Researcher: The target is the probable ABC transporter ATP-binding protein HI_0664 from Bacillota.

Target sequence: MLDILDETPAVEEVDGKPEIAFTGAEAEHVTFAYGSENILSDVSVQIPQNSVVGIVGRSGSGKSTLLKLLMRFWDVQQGNVKISDTPINQINTANLREMESFVTQETHLFHDSIKNNLRIAKLNAFDEEIEAACKKASVHDFIMTLPQGYDTPVGELGDTLSGGERQRLGLARAFLHEAPFLLLDEPTSNLDSLNEAVILKSLHEEREGKTVVLVSHRQSTMRIADTAYSVEHGRMS

Starting nanobody sequence: QVQLQESGGGLVQPGGSLRLSCAASGSAFIVKLFGWYRQPPGKQREWVATIFENGRTGYADSVKGRFAISRDNAKNTVYLQMNDLKPEDTAVYYCNAYQFDLASWGQGTQVTVSS

Computed backbone of the complex, before any changes:
């Protein structure tokens, strides 16, 4: 069994740098592989502050990996990943964490109340902040139909909680976190067109002051994007 | 995203104790939430305990007062102290970690309580 402290591919915590504000993101000529086979080859993308950038491509094209690099799950050996014109490995880990919100294809709920499932995004959140985030995500009215409202245990919901409602809870987490940079990985791909429309409407209405990058295999999801890139076989166009 | 490795399982007599550990690797970021789940023979996986980054905990009724969950944030490791073990606690125990809206599961460790 490998000692966790001896794993060399893991990124190391950064501290001691001046704190920075988010002003945009980019990848410059990034080539990346988890092992021996390249997942991204010479990928460049610009994500200007206050814009919505879409990345469309088939499953396995590398689009989710690109988001994970922008969150510094791994460092790249070729090319550059930058946040606010700063190499991502030169930004304090805590500072980076506060600048970014991530929404995945399937929102994972843990065994606790709906309220505490939201508090994972902001542990000291007041109830009114939680409610405001849920209203922005169009899930507050649904929660208020439940027997215990926000105190309802997720386990009691059984099959009552639809995929759309799960995703709106995930979006509410992102709104509660209030990061200036929102990263969305296939946010609507498991949803029908009505639930997709609700999610995209929430993102559109709440875009003021935010920078958004979203990846999807669905062209319909790109309708909220100011700029869209295509990715095929790990290459961008 | 994080890789999880459980340890500490084994065979124990009723009334005995075990301490499970689960180390998270592959991330510099503190895990927001750890959980322990278990799967008894022939049954569905069930929740056991949860611990948040700030130390807040929750427990299933069947283990309250007997099990204690704790974490070491510097090591990104979660523990489950299991006391007064009963035959019905026999299961494969899985740790679970939540970070960046992603959930990860370990491979599981077997706990067997029999006389």
């Amino acid at each position: 069994m490998l000692d966790i402290l001896d794993e060399t591919p893991a990124v190391e915590e950064v501290d001691g740098k001046p704190e920075i504000a988010f002003t945009g993101a980019e990848a410059e000529h990034v080539t990346f592989a988890y092992g021996s086979e390249n997942i991204l080859s010479d990928v460049s993308v610009q994500i200007p502050q206050n814009s919505v950038v879409g990345i469309v491509g088939r499953s396995g094209s590398g689009k989710s990996t690109l988001l994970k690099l922008l969150m510094r799950f791994w460092d790249v050996q070729q090319g550059n990943v930058k946040i606010s014109d700063t190499p991502i490995n030169q930004i304090n880990t805590a500072n980076l964490r506060e600048m970014e919100s991530f929404v995945t294809q399937e929102t994972h709920l843990f065994h606790d109340s709906i309220k505490n499932n939201l508090r994972i995004a902001k542990l000291n959140a007041f109830d009114e902040e939680i409610e405001a985030a849920c209203k922005k995500a169009s899930v507050h009215d649904f929660i208020m139909t439940l027997p215990q409202g926000y105190d309802t245990p997720v386990g009691e919901l059984g099959d009552t909680l639809s995929g759309g409602e799960r995703q709106r809870l995930g979006l509410a987490r992102a709104f509660l976190h209030e990061a200036p940079f929102l990263l969305l990985d296939e946010p609507t791909s498991n949803l029908d067109s009505l639930n997709e429309a609700v999610i995209l409407k929430s993102l559109h209405e709440e875009r003021e002051g935010k920078t958004v990058v979203l990846v999807s295999h669905r062209q319909s999801t790109m309708r909220i994007a100011d700029t869209a890139y295509s990715v095929e076989h790990g290459r961008m166009s | 995203q994080v890789q999880l490795q459980e340890s500490g399982g084994g065979l124990v007599q009723p009334g005995g104790s075990l301490r499970l550990s689960c180390a998270a690797s592959g991330s510099a970021f503190i895990v927001k939430l750890f959980g322990w789940y278990r799967q008894p023979p022939g049954k569905q996986r069930e929740w056991v305990a949860t611990i948040f980054e700030n130390g807040r905990t929750g427990y299933a009724d069947s283990v309250k007062g007997r099990f204690a969950i704790s974490r070491d944030n510097a090591k990104n490791t979660v523990y489950l102290q299991m006391n007064d073990l009963k035959p019905e606690d026999t299961a494969v125990y899985y740790c679970n970690a939540y970070q960046f809206d992603l959930a990860s599961w370990g491979q599981g460790t077997q706990v067997t309580v029999s006389s």

Modeller: All structures and outcomes here come from computation, not experiment.

Researcher: Numbering sequentially along each chain, the first step changes the binder by A28->N and L102->F. A28 in CDR1 touches target V11 and E13; L102 in CDR3 touches target F73, F102 and T104. Would this likely compromise the binder's hold?

Modeller: Yes, the predicted hold is far weaker, so the starting sequence remains the working design. No reliable pose emerges to show which change is responsible.

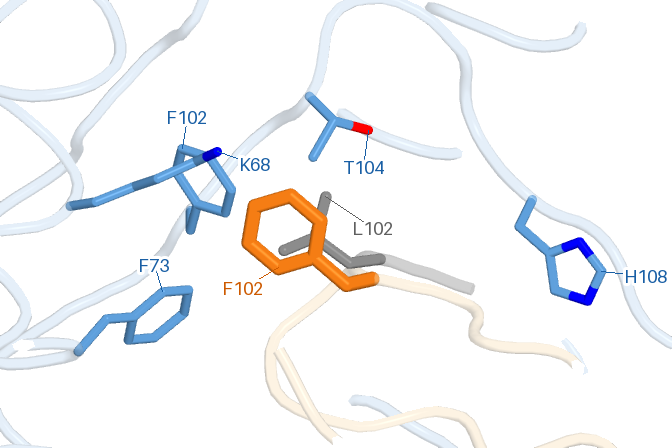
L102->F near target F73, F102 and T104, with the old side chain gray, the new one orange and target residues blue. Throughout, dashed lines are the polar contacts of just the one model drawn; the text follows the consensus of the predictions, so the two can differ.

Researcher: L33 in CDR1 rests against target F110 and I120. Is L33->F beneficial, detrimental or neutral?

Modeller: Strongly detrimental in the prediction, and it is dropped. The binder cannot be placed confidently, but the ring may be too bulky for this spot.

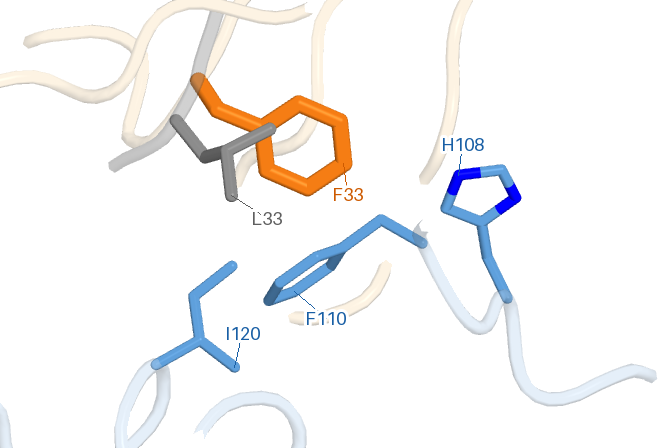
L33->F beside target H108, F110 and I120.

Researcher: Is binding lower or higher after A28->F, at the contact with target V11 and E13?

Modeller: Neither; predicted binding is essentially the same, so alanine stays. The ring reaches target P9, V11, E12 and T93, suggesting there is room here but little reward for filling it.

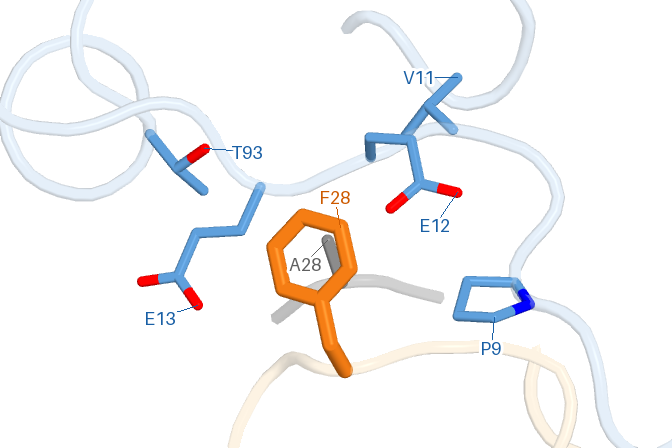
A28->F among target P9, V11, E12, E13 and T93.

Researcher: G26 in CDR1 grazes target A10, and L102 meets target F73, F102 and T104. Would G26->P with L102->Y loosen the hold?

Modeller: Yes, it is expected to weaken, and neither is kept. There is no dependable pose; proline might strain CDR1, or tyrosine might crowd the leucine's site.

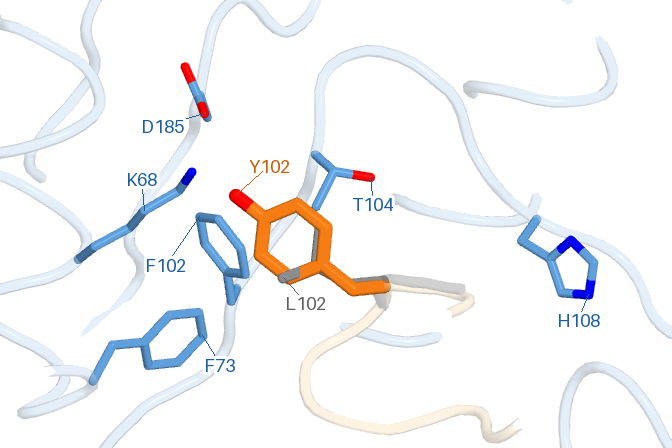
L102->Y near target K68, F73, F102 and T104.

Researcher: F29 in CDR1 lies against target T93 and R97, while G58 in CDR2 has no lasting contact. How would you label F29->Y with G58->N?

Modeller: Beneficial, as modelled, and both enter the working design. The pose shifts: Y29 meets target T93 and A94, N58 brushes target H111 and D112, and binder L102 leaves target T104. Added polar groups may suit these partly polar surfaces, but neither change can take sole credit.

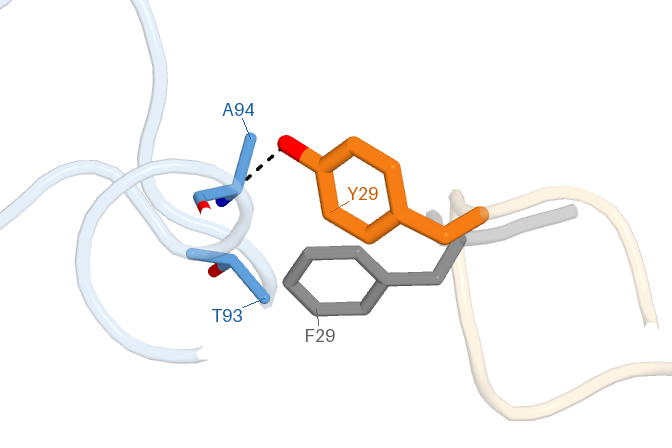
F29->Y by target T93 and A94, with the old binder laid onto the new pose.

Researcher: F100 in CDR3 now leans on target R97. Does F100->Y lower or raise binding?

Modeller: Neither; computed binding is about level, so F100 remains. Tyrosine touches target M71, F73 and R97. The shared ring probably does the work, with little added by the hydroxyl.

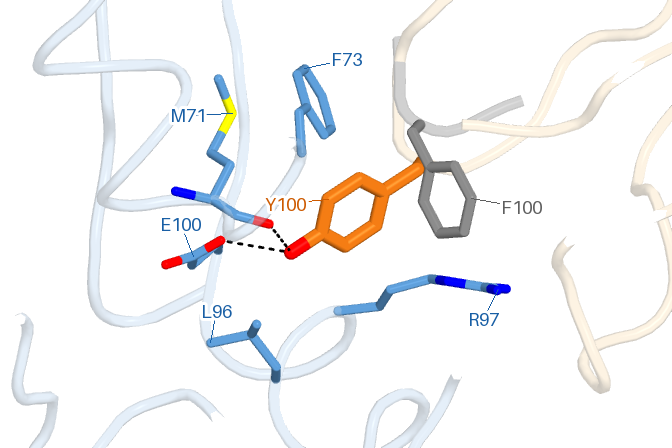
F100->Y near target M71, F73 and R97.

Researcher: Y98 in CDR3 contacts target I120 and hydrogen-bonds to target R173. Would Y98->F compromise the hold?

Modeller: Unlikely; it is predicted to tighten, and F98 is carried forward. In a shifted pose, the ring sits against target H108 and I120. Binder A28 gains target V11 and E12, and binder Y29 trades target A94 for a hydrogen bond to the target's M71 backbone. Losing the hydroxyl and its bond may let the binder settle better.

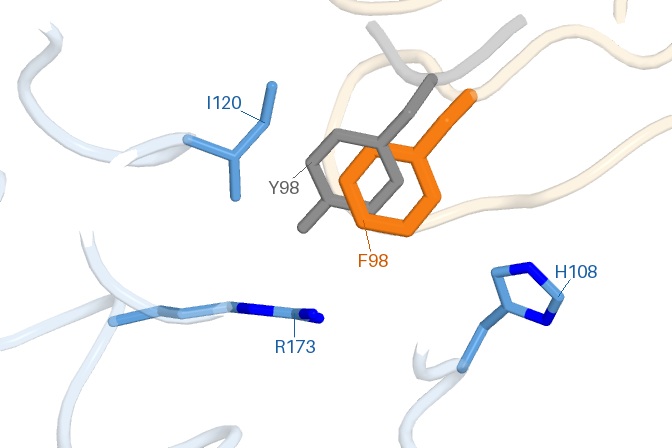
Y98->F beside target H108, I120 and R173.

Researcher: F52 in CDR2 covers target F110, I120 and L123. Which label fits F52->G?

Modeller: Detrimental, by prediction, so F52 stays. Glycine makes no stable contact, binder A28 loses target E12, and binder E53 loses a salt bridge to target R97. The ring probably helps by burying a hydrophobic patch.

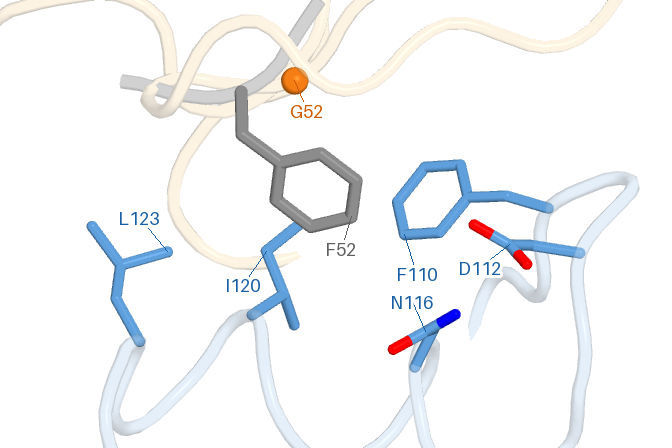
F52->G facing target F110, I120 and L123.

Researcher: A28 touches target V11, E12 and E13, and F98 touches target H108 and I120. Is binding lower or higher after A28->V with F98->E?

Modeller: Far lower in the model, and both are discarded. The pose moves, rearranging CDR1's contacts: V28's backbone hydrogen-bonds to target E13, while E98 keeps only target I120. A charge against that nonpolar side chain is plausibly costly, though this step does not isolate it.

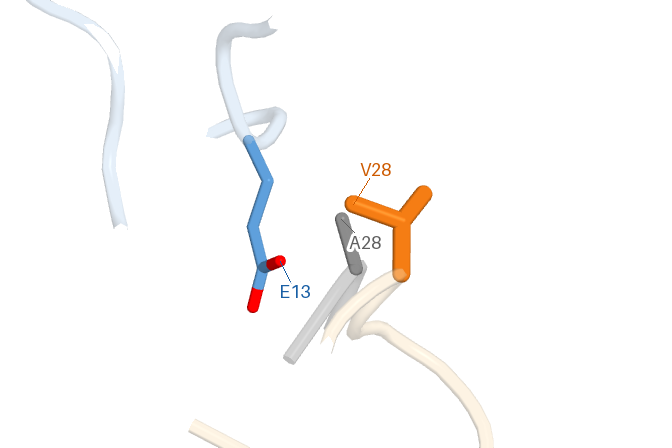
A28->V by target E13, with the old binder laid onto the new pose.

Researcher: L33 sits on target F110 and I120, and L102 on target F73, F102 and T104. Would L33->M with L102->W weaken the grip?

Modeller: Yes, a large loss is predicted, so both leucines remain. No trustworthy pose results. Either the longer methionine or the bulky tryptophan could crowd the interface.

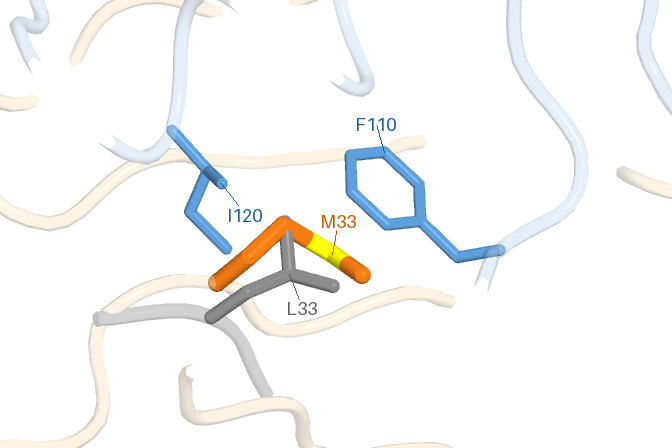
L33->M beside target F110 and I120.

Researcher: What about L33->M with F98->Y? The leucine contacts target F110 and I120, the phenylalanine target H108 and I120. Beneficial, detrimental or neutral?

Modeller: Severely detrimental, as computed, and the working design stands. M33 touches only target F110, Y98 keeps target I120 and regains the bond to target R173, and binder F52 loses target L123. Tyrosine undoes an earlier gain, and methionine's length may add to the cost.

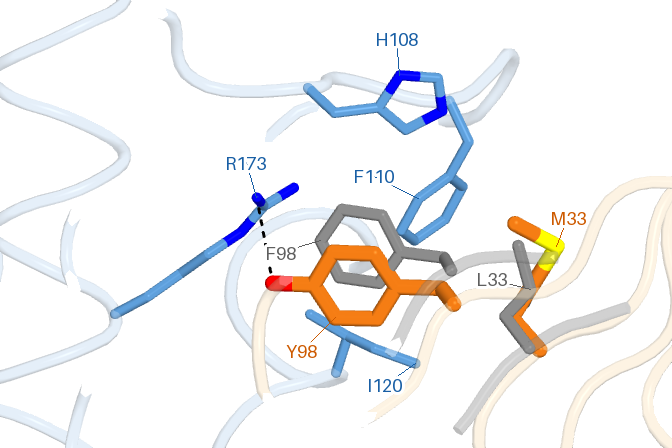
F98->Y and L33->M among target H108, F110, I120 and R173.

Researcher: Does binding fall or rise with L33->A, at that same contact with target F110 and I120?

Modeller: Predicted binding rises, and A33 joins the working design. It touches only target F110. Binder F98 now reaches that ring too, and binder N58 hydrogen-bonds to the target's H111 backbone, although binder F52 and E53 lose target L123 and R97, respectively. A smaller side chain may let its neighbours close in, consistent with the poor results for phenylalanine and methionine.

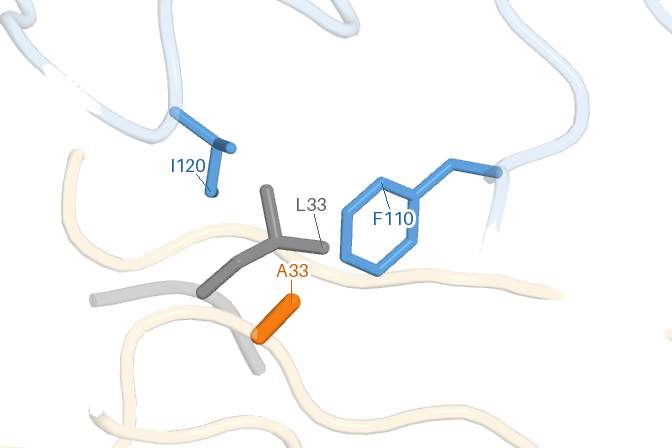
L33->A next to target F110 and I120.

Researcher: F34 in CDR1 has no persistent contact, and N54 in CDR2 skims target L123. Would F34->Y with N54->D compromise the hold?

Modeller: Unlikely; the modelled hold stays about the same, and neither is adopted. Neither new residue steadily engages the target, which may explain why, despite some contact shuffling elsewhere.

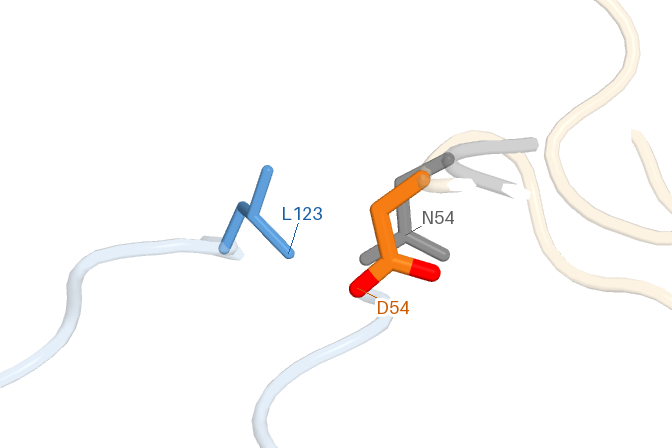
N54->D near target L123.

Researcher: And which label for N54->D alone, at that light contact with target L123?

Modeller: Neutral, by prediction, so N54 stays. Aspartate rests against target L123, binder N58 gains a hydrogen bond to target D112, and binder A28 loses target E12. These differences may be minor or cancel out.

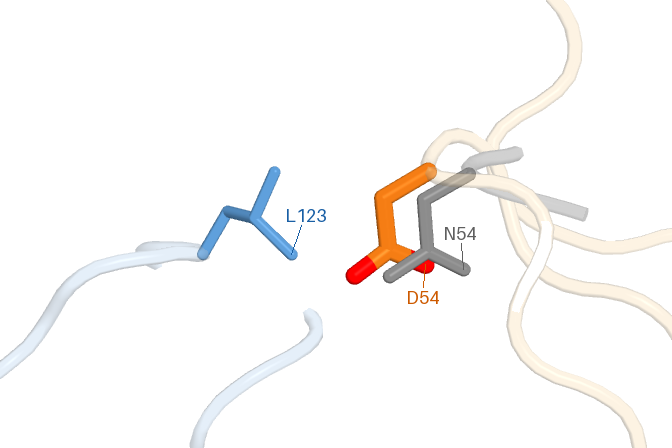
N54->D alongside target L123.

Researcher: R56 in CDR2 forms a salt bridge with target D112. Is binding lower or higher after R56->G?

Modeller: Lower, as computed, so arginine is retained. Glycine has no lasting contact, and binder Q1 loses target W74. Binder F52 and N58 pick up contacts with target D112, but apparently cannot replace the charge pair.

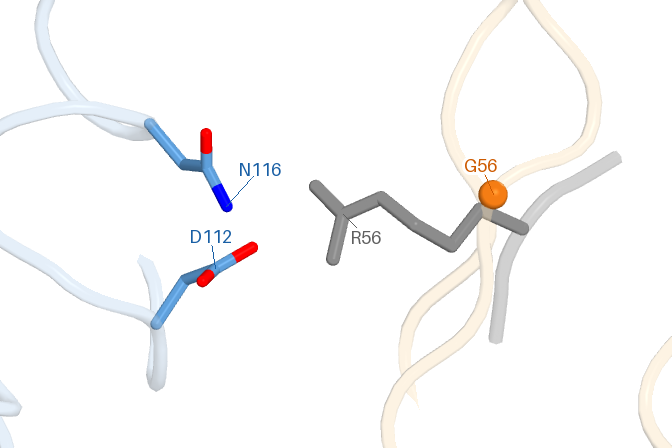
R56->G opposite target D112 and N116.

Researcher: A28 touches target V11, E12 and E13, with a backbone-to-backbone hydrogen bond to V11, while I30 in CDR1 just reaches target R97. Would A28->V with I30->S loosen the hold?

Modeller: Unlikely; the expected hold is about the same, and neither is kept. S30 makes no regular contact. The V28 and Y29 backbones bond to target E13, perhaps offsetting lost contacts with target M71, W74 and H108. Valine's tolerance here also points to F98->E as the likelier cause of that earlier pair's loss.

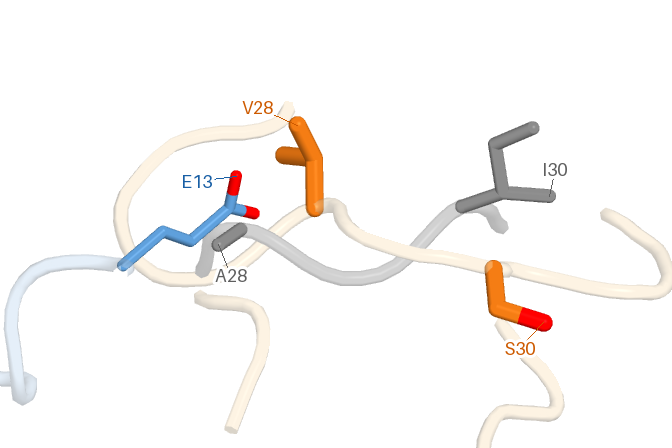
A28->V and I30->S with target E13, the old binder laid onto the new pose.

Researcher: Which design is best overall?

Modeller: The one carrying F29->Y, L33->A, G58->N and Y98->F. It is predicted to bind far better than the start, with a confidently modelled interface.

Final sequence: QVQLQESGGGLVQPGGSLRLSCAASGSAYIVKAFGWYRQPPGKQREWVATIFENGRTNYADSVKGRFAISRDNAKNTVYLQMNDLKPEDTAVYYCNAFQFDLASWGQGTQVTVSS

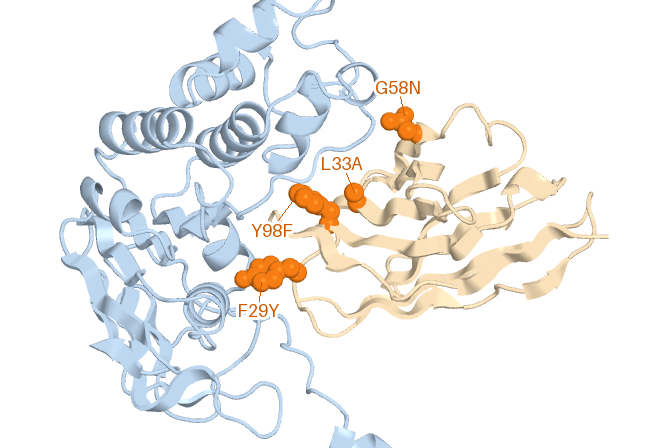
The final complex, with the target pale blue, the binder pale orange and side chains that differ from the start as orange spheres.

Researcher: What does this target want from a binder?

Modeller: The predictions favor phenylalanines at binder positions 52 and 98 over target F110 and I120, with a small alanine at 33 beside them. They also favor arginine at 56, paired with target D112. Around target F73, position 100 accepts phenylalanine or tyrosine, and 102 is best left as leucine. Binder Y29 and N58, favored as a pair, end up hydrogen-bonding to the target backbone at M71 and H111. Positions 28 and 54 tolerate some variation without gain.

The predictions argue against bulk at 33, a hydroxyl or probably a negative charge at 98, and glycine at 52 or 56. Aromatic residues at 102 also look unfavorable, though each appears only alongside another change.